The target is a bacterial PD(D/E)XK endonuclease domain-containing protein.

Target sequence: MLAEYLVAQALGVAGDSPREEWAACDLTAIDGTRVEVKSAAYIQSWHQDRPSRITFRVPKTRAWDKETNRQSEDARRQADVYVFALLAPIDQTILDPLDVSQWEFFVVPTMSLDNRRRSQHSITLPSLRELAGGSVGFSNLRGAVEEAGKIQRELAAKAMQPDSPSPSRQSPSRQPAESSI

Starting minibinder sequence: MIRRDYTEAEARRIVKAELDRLRRKREASGRSGSPPYLFTEENIDRFVRFAVRRIYSLEEIRSSLFF

Predicted starting complex, target first:
């Protein structure tokens, strides 16, 4: 909840109109990008003397289908973009979850998660750093979400109808030339 | 959405109590100052409105701020 609110504040949507009943993701950005928020912390208030290993849950889900009045048959990731919020301090004496500067954010297009062959329901922090190419702070979060949303929309558009002129040469003839064998 | 088991006023009371608890916990640990939080009175009201649209049980609201 707290991480979702921080992301909503960064996106300028924290004071939005009532959320739709069927919403399959946590937030919708102003440009229409659907956002899912995941959070973790190295230190929780009850934890002992060692930081937790960071793993985020990223399961596919079955959306409610109003037209059929049932859950979708296929599980998929409903959002366009994932934001992973990490409360980064490893020192209990400075930990302050109400301080936005103590949070790191990792932003990825959903297709980046879908394209992973292993660990489809979770991702470790080292894998996430590699996938996202690094973290962003609160002040850069909106720009990162907008960029990831553009990438996701471009990938989705290509999956439906590649806009390259290559199809005019019929893909079979191009493919044999490209693969050489 | 009408599946909430609580009112917005009840939610606001719980949220303020939990944020005050976190503030006291921080002060007891020897850190001080008025941190630049997003949780001014105005932002507390925004957070409450945000939460009531997403969470249908009062216990879930309380646990979302429990550190």
């Amino acid at each position: 909840m707290l991480a979702e609110y921080l992301v909503a504040q960064a996106l300028g949507v924290a004071g939005d109109s009532p959320r739709e009943e069927w919403a399959a993701c946590d937030l919708t950005a102003i440009d229409g990008t659907r956002v899912e928020v995941k959070s973790a912390a190295y230190i929780q208030s009850w934890h002992q003397d060692r930081p937790s290993r960071i793993t985020f849950r990223v399961p596919k889900t079955r959306a409610w289908d109003k037209e059929t009045n049932r859950q979708s048959e296929d599980a998929r990731r409903q959002a366009d973009v994932y934001v992973f919020a990490l409360l980064a301090p490893i020192d209990q004496t400075i930990l302050d979850p109400l301080d936005v500067s103590q949070w790191e954010f990792f932003v990825v297009p959903t297709m980046s998660l879908d394209n992973r062959r292993r660990s489809q329901h979770s991702i470790t922090l080292p894998s996430l750093r590699e996938l996202a190419g690094g973290s962003v702070g609160f002040s850069n979060l909106r720009g990162a979400v907008e960029e990831a949303g553009k990438i996701q929309r471009e990938l989705a558009a290509k999956a439906m109808q590649p806009d390259s002129p290559s199809p005019s040469r019929q893909s079979p003839s191009r493919q044999p030339a490209e693969s050489s064998i | 959405m009408i599946r909430r088991d609580y009112t917005e006023a009840e939610a606001r009371r719980i949220v303020k109590a939990e944020l005050d608890r976190l503030r006291r916990k921080r002060e007891a640990s020897g850190r001080s100052g008025s941190p630049p939080y997003l949780f001014t009175e105005e932002n507390i009201d925004r957070f409450v409105r945000f939460a009531v649209r997403r969470i249908y049980s009062l216990e879930e609201i309380r646990s979302s701020l429990f550190f």

Every structure and every judgment of binding here comes from computed prediction rather than measurement.

## Variant 1: R26M and R54E

The binder's R26, in helix 1, forms a salt bridge with target D96. Its R54, in helix 2, forms another with target E4, lies against R19 and hydrogen-bonds to the D26 backbone. Consider R26M with R54E, a pair predicted to worsen binding greatly. No reliable bound structure emerges, and both replacements are dropped. Removing two salt bridges and placing an acid near target E4 probably hurts, but the two effects cannot be separated.

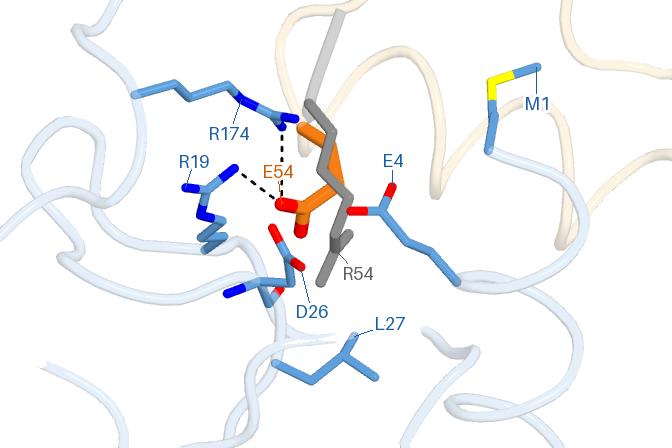
R54E is shown with the old side chain gray, the new one orange, and target residues including E4, R19 and D26 blue. Each close-up shows one of several predicted models, with close polar atoms joined by dashes; the text counts only contacts that most of the models share.

## Variant 2: R46S

R46, in binder helix 2, rests against target Y5. Compared with the starting design, R46S is predicted to give a better binder. Serine still touches target Y5 and adds hydrogen bonds to Y5 and Q9, suggesting that a short polar side chain suits this spot better than a long charged one. R46S is carried forward.

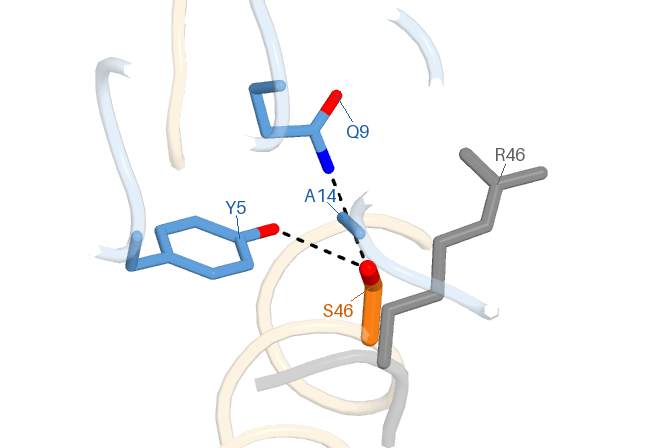
R46S is shown beside target Y5, Q9 and A14.

## Variant 3: R31Y and Y37F

In the binder loop after helix 1, R31 touches target I94, hydrogen-bonds to its backbone and pairs with D99, while Y37 grazes target L98 and D99. With R31Y and Y37F installed, the design is expected to bind about equally well. Y31 hydrogen-bonds to target D99, and F37 reaches target Y5, L6, Q9, V100 and F138. However, binder L38 gives up target L6 and V100, so the loop may simply be trading contacts. Neither replacement is kept.

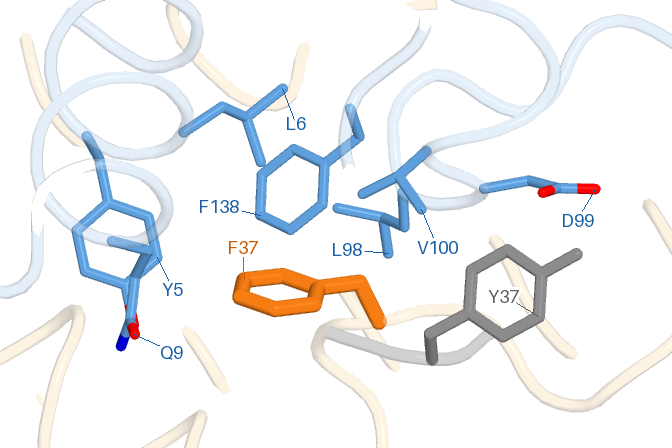
Y37F is shown among target residues including Y5, L6, Q9, V100 and F138.

## Variant 4: S46T and S64F

Binder S46 hydrogen-bonds to target Y5 and Q9, and S64, in helix 3, sits against target M1. Consider S46T with S64F, which sharply weakens predicted binding. The complex cannot be modelled with confidence. Added bulk may crowd either site, although this pair cannot show which. Both serines stay.

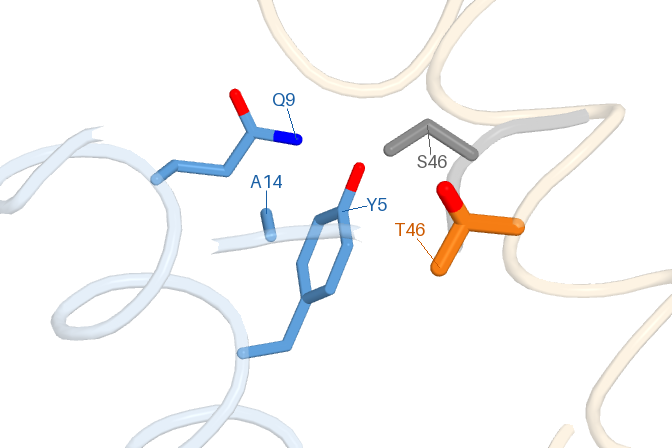
S46T is shown near target Y5, Q9 and A14.

## Variant 5: S46F

S46F puts an aromatic ring in place of the binder hydroxyl that engages target Y5 and Q9. Against the best design so far, it is predicted to leave a poorer binder. The ring only brushes target Y5, and binder F50 and R53 lose their respective contacts with target A14 and G15. Lost hydrogen bonds and a nudged helix are plausible causes, and S46 is retained.

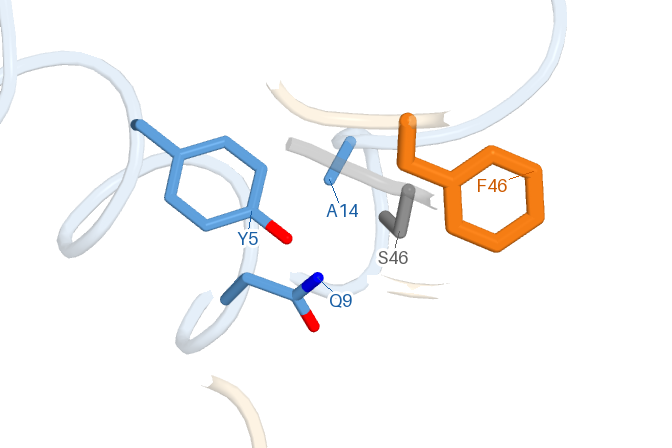
S46F is shown with target Y5, Q9 and A14.

## Variant 6: I2M and F47L

Near the binder's N-terminus, I2 touches target E21, while F47 in helix 2 covers target M1, L2 and Y5. With I2M and F47L in place, modelled binding is about the same. M2 has no consistent partner, and L47 meets only target Y5. That remaining hydrophobic contact may be enough, but neither replacement is adopted.

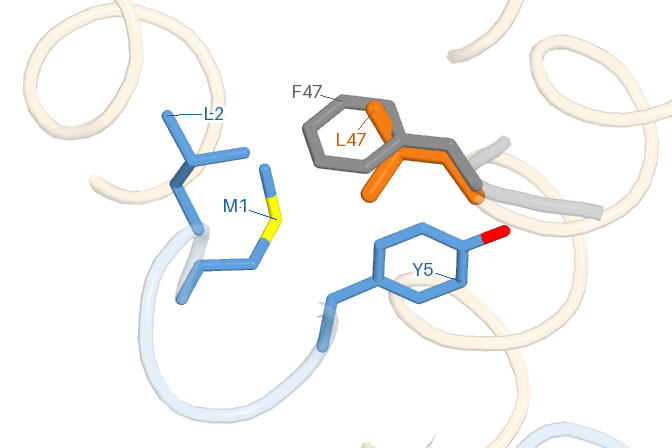
F47L is shown beside target M1, L2 and Y5.

## Variant 7: S64V

The binder's S64 lies where helix 3 meets target M1. Consider S64V, which is expected to worsen binding. Valine touches both M1 and L2 of the target, but binder L38 loses target L6 and V100, and binder S46 no longer packs against target Y5. The branched side chain may gain local contact by shifting the rest of the binder. Serine stays.

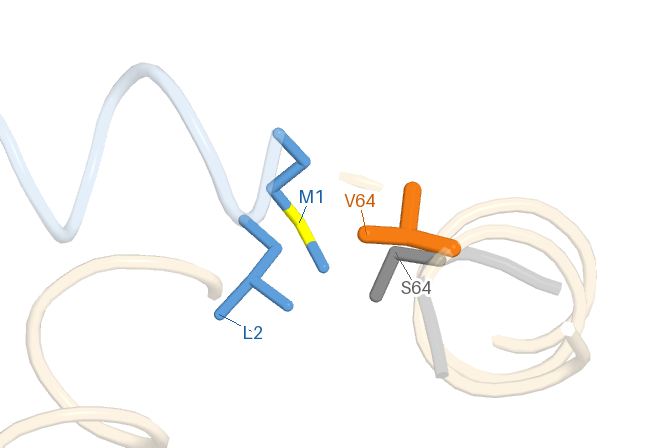
S64V is shown next to target M1 and L2.

## Variant 8: I2R

Binder I2 presents a hydrophobic side chain to the acidic target residue E21. Against the best design so far, I2R is predicted to strengthen binding. Arginine makes only glancing contact with E21, so direct contacts do not explain the gain, though longer-range attraction between opposite charges may contribute. I2R joins R46S.

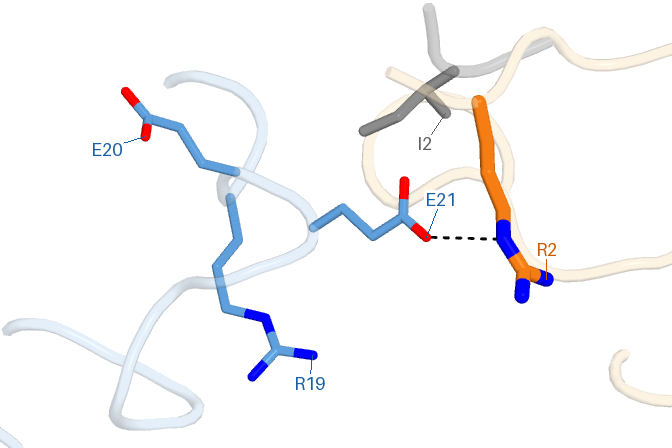
I2R is shown near target R19, E20 and E21.

## Variant 9: L19F and F66R

L19, in binder helix 1, leans on target L98, and F66, near the binder's C-terminus, touches target W46. With L19F and F66R installed, the design is expected to prove a superior binder. F19 keeps the L98 contact, R66 finds no lasting partner, and binder K25 gains a hydrogen bond to the target's L95 backbone. The larger ring may cover L98 more fully, but neither replacement can be credited alone. Both are carried forward.

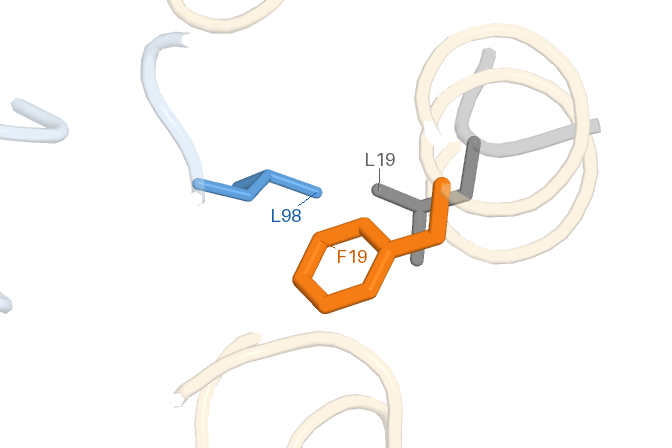
L19F is shown against target L98.

## Variant 10: P36G

The binder's loop residue P36 lightly touches target D96, L98 and D99. Consider P36G, which is predicted to leave binding essentially alone. Glycine skims target D99 and V100, and binder S34 gains a hydrogen bond to D99. The cost of ordering a more flexible loop may offset that bond. The best design so far is unchanged.

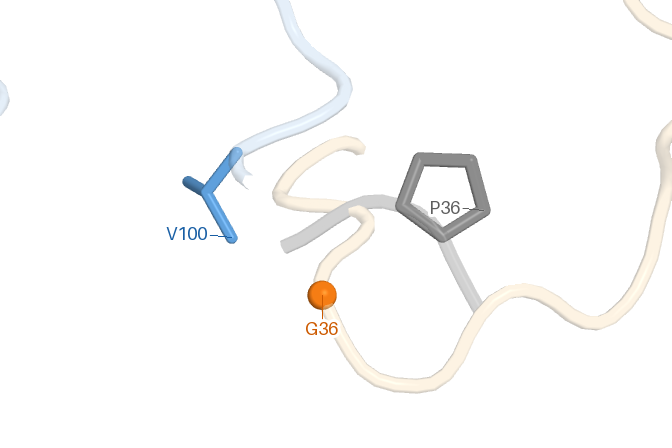
P36G is shown near target V100, with the old binder superimposed on the new pose.

## Variant 11: R54M

In the best design so far, R54 of helix 2 makes only faint contact with target E4, P18, D26 and L27. Against that design, R54M is predicted to give a poorer binder. Methionine grazes target S17 and D26, and binder K25 loses its bond to the target's L95 backbone. Positive charge may matter near these acidic residues even without close contact. R54 is kept.

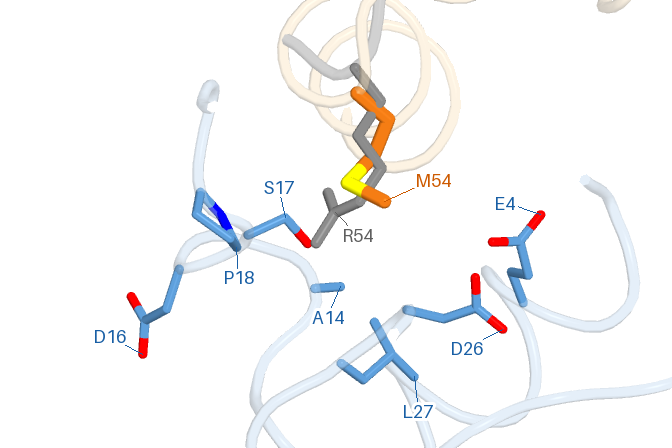
R54M is shown among target residues including E4, S17, P18, D26 and L27.

## Variant 12: I61W

I61, in binder helix 3, rests on target M1. With I61W installed, the design is expected to prove an inferior binder. Tryptophan holds no stable contact with the target. Binder F50 and R54 now meet M1, while binder Y56 loses both M1 and its hydrogen bond to target E4. The large ring probably rearranges the packing around the methionine, and I61 stays.

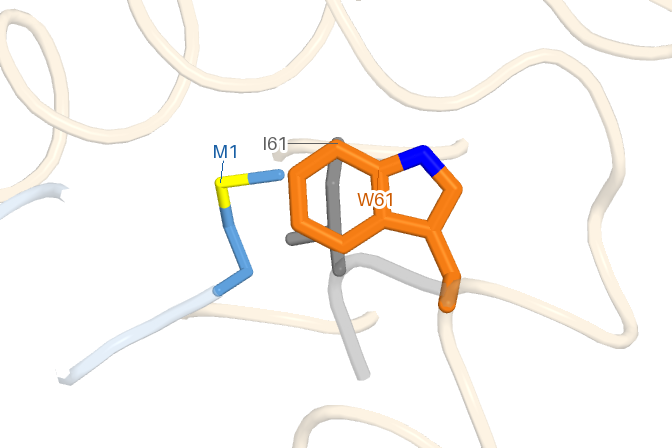
I61W is shown beside target M1.

## Variant 13: R54P

Binder R54 sits at the fringe of target E4, P18, D26 and L27. Consider R54P, which weakens computed binding. Proline makes no persistent target contact. Neighboring binder R53 gains a salt bridge with target E4, but approaches the like-charged R19 and loses its bond to the G15 backbone. As with methionine, the missing charge may be responsible, and proline may also distort the end of helix 2. The replacement is discarded.

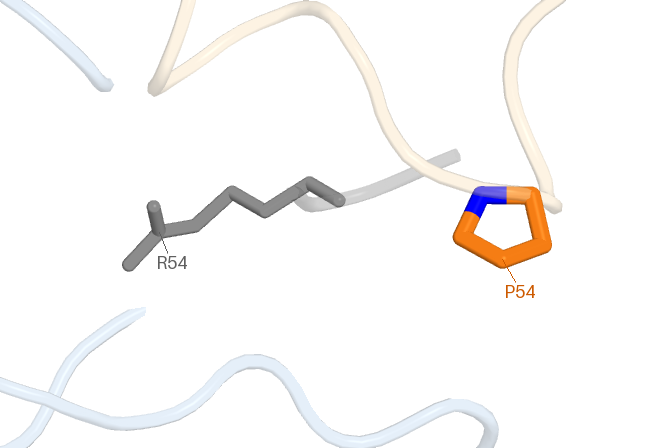
R54P is shown with the old binder superimposed on the new pose and no target residue near enough to draw.

## Variant 14: R31N

The binder's loop residue R31 touches target I94, hydrogen-bonds to its backbone and here pairs with D96. Against the best design so far, R31N is predicted to leave binding about unchanged. Asparagine maintains none of these interactions, which suggests that they contribute little overall, perhaps because water competes for the polar groups. R31N is not adopted.

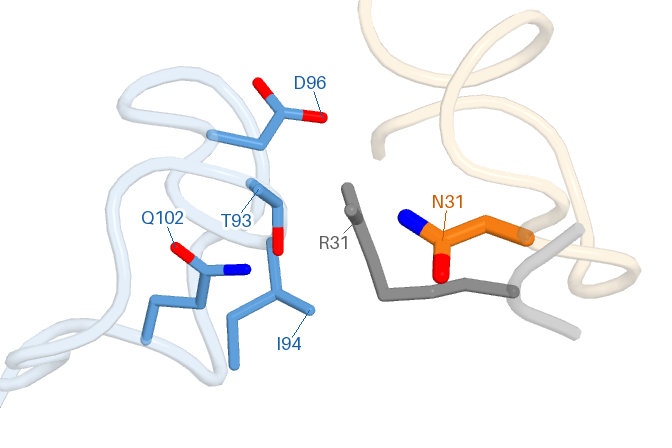
R31N is shown with target T93, I94, D96 and Q102.

## Variant 15: S64F and F67Q

Binder S64 abuts target M1, and the terminal F67 nestles against target L87, L95 and P97, with a backbone hydrogen bond to Q92. With S64F and F67Q installed, the design is expected to bind far more weakly. F64 touches target M1 and L2, but binder A51 loses M1, and Q67 only skirts target A41, Q44 and L87. Crowding at position 64 would agree with the earlier variants there, though losing the terminal ring may matter too. Both replacements are dropped.

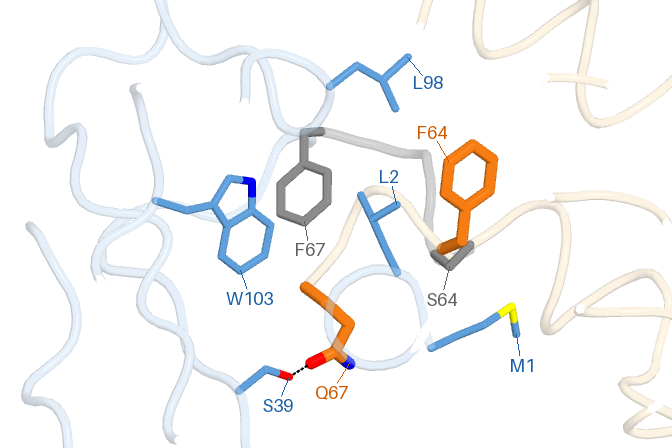
F67Q and S64F are shown with target M1, L2, S39, L98 and W103, the old binder superimposed on the new pose.

## Variant 16: P36G and F39N

In the binder loop before helix 2, P36 brushes target D96, L98 and D99, and F39 lies against target L98. Consider P36G with F39N, a pair predicted to improve binding. G36 forms a backbone-to-backbone hydrogen bond with target V100, and N39 keeps the L98 contact, although binder L38 loses target L6. Since P36G alone changes little, the gain appears to need F39N, by itself or together with glycine. The smaller residues may let the two backbones approach. Both are kept.

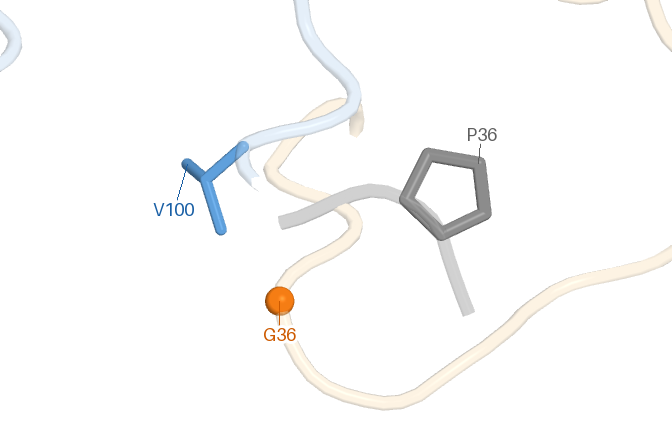
P36G is shown beside target V100, with the old binder overlaid on the new pose.

## What the target favors

The best design overall carries I2R, L19F, P36G, F39N, R46S and F66R, and is predicted to bind far better than the start.

Final sequence: MRRRDYTEAEARRIVKAEFDRLRRKREASGRSGSPGYLNTEENIDSFVRFAVRRIYSLEEIRSSLRF

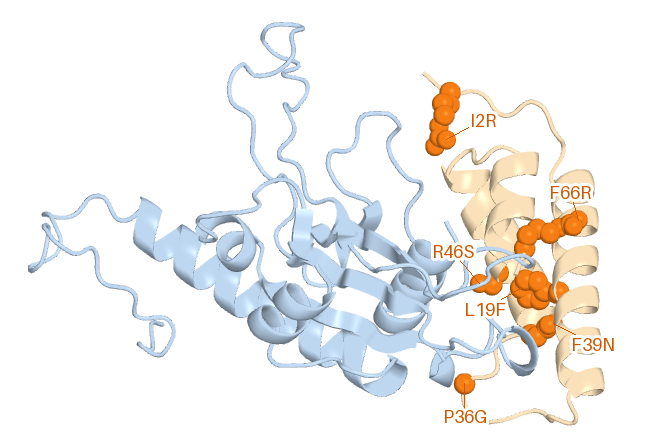
The whole final complex is shown with the target pale blue, the binder pale orange, and side chains that differ from the start as orange spheres.

Along the target's N-terminal helix, the predictions favor hydrophobic side chains at binder positions 47 and 50, with a small hydrogen-bonding serine at 46 facing target Y5 and Q9. Binder A51, Y56, I61 and S64 surround target M1, where position 64 does best small and 61 prefers isoleucine to tryptophan. Arginine is favored at binder positions 2 and 54, near acidic target residues.

Around target L98, the favored design supplies hydrophobic F19 and L22, and a loop containing G36 and N39 that bonds backbone to backbone through G36 and L38. Binder R26 pairs with target D96 and D99, and binder F67 covers target L87, L95 and P97, though neither is tested alone. Binder position 31 is more forgiving. The predictions argue against bulky replacements at binder positions 46, 61 and 64, and against removing the positive charge at 54.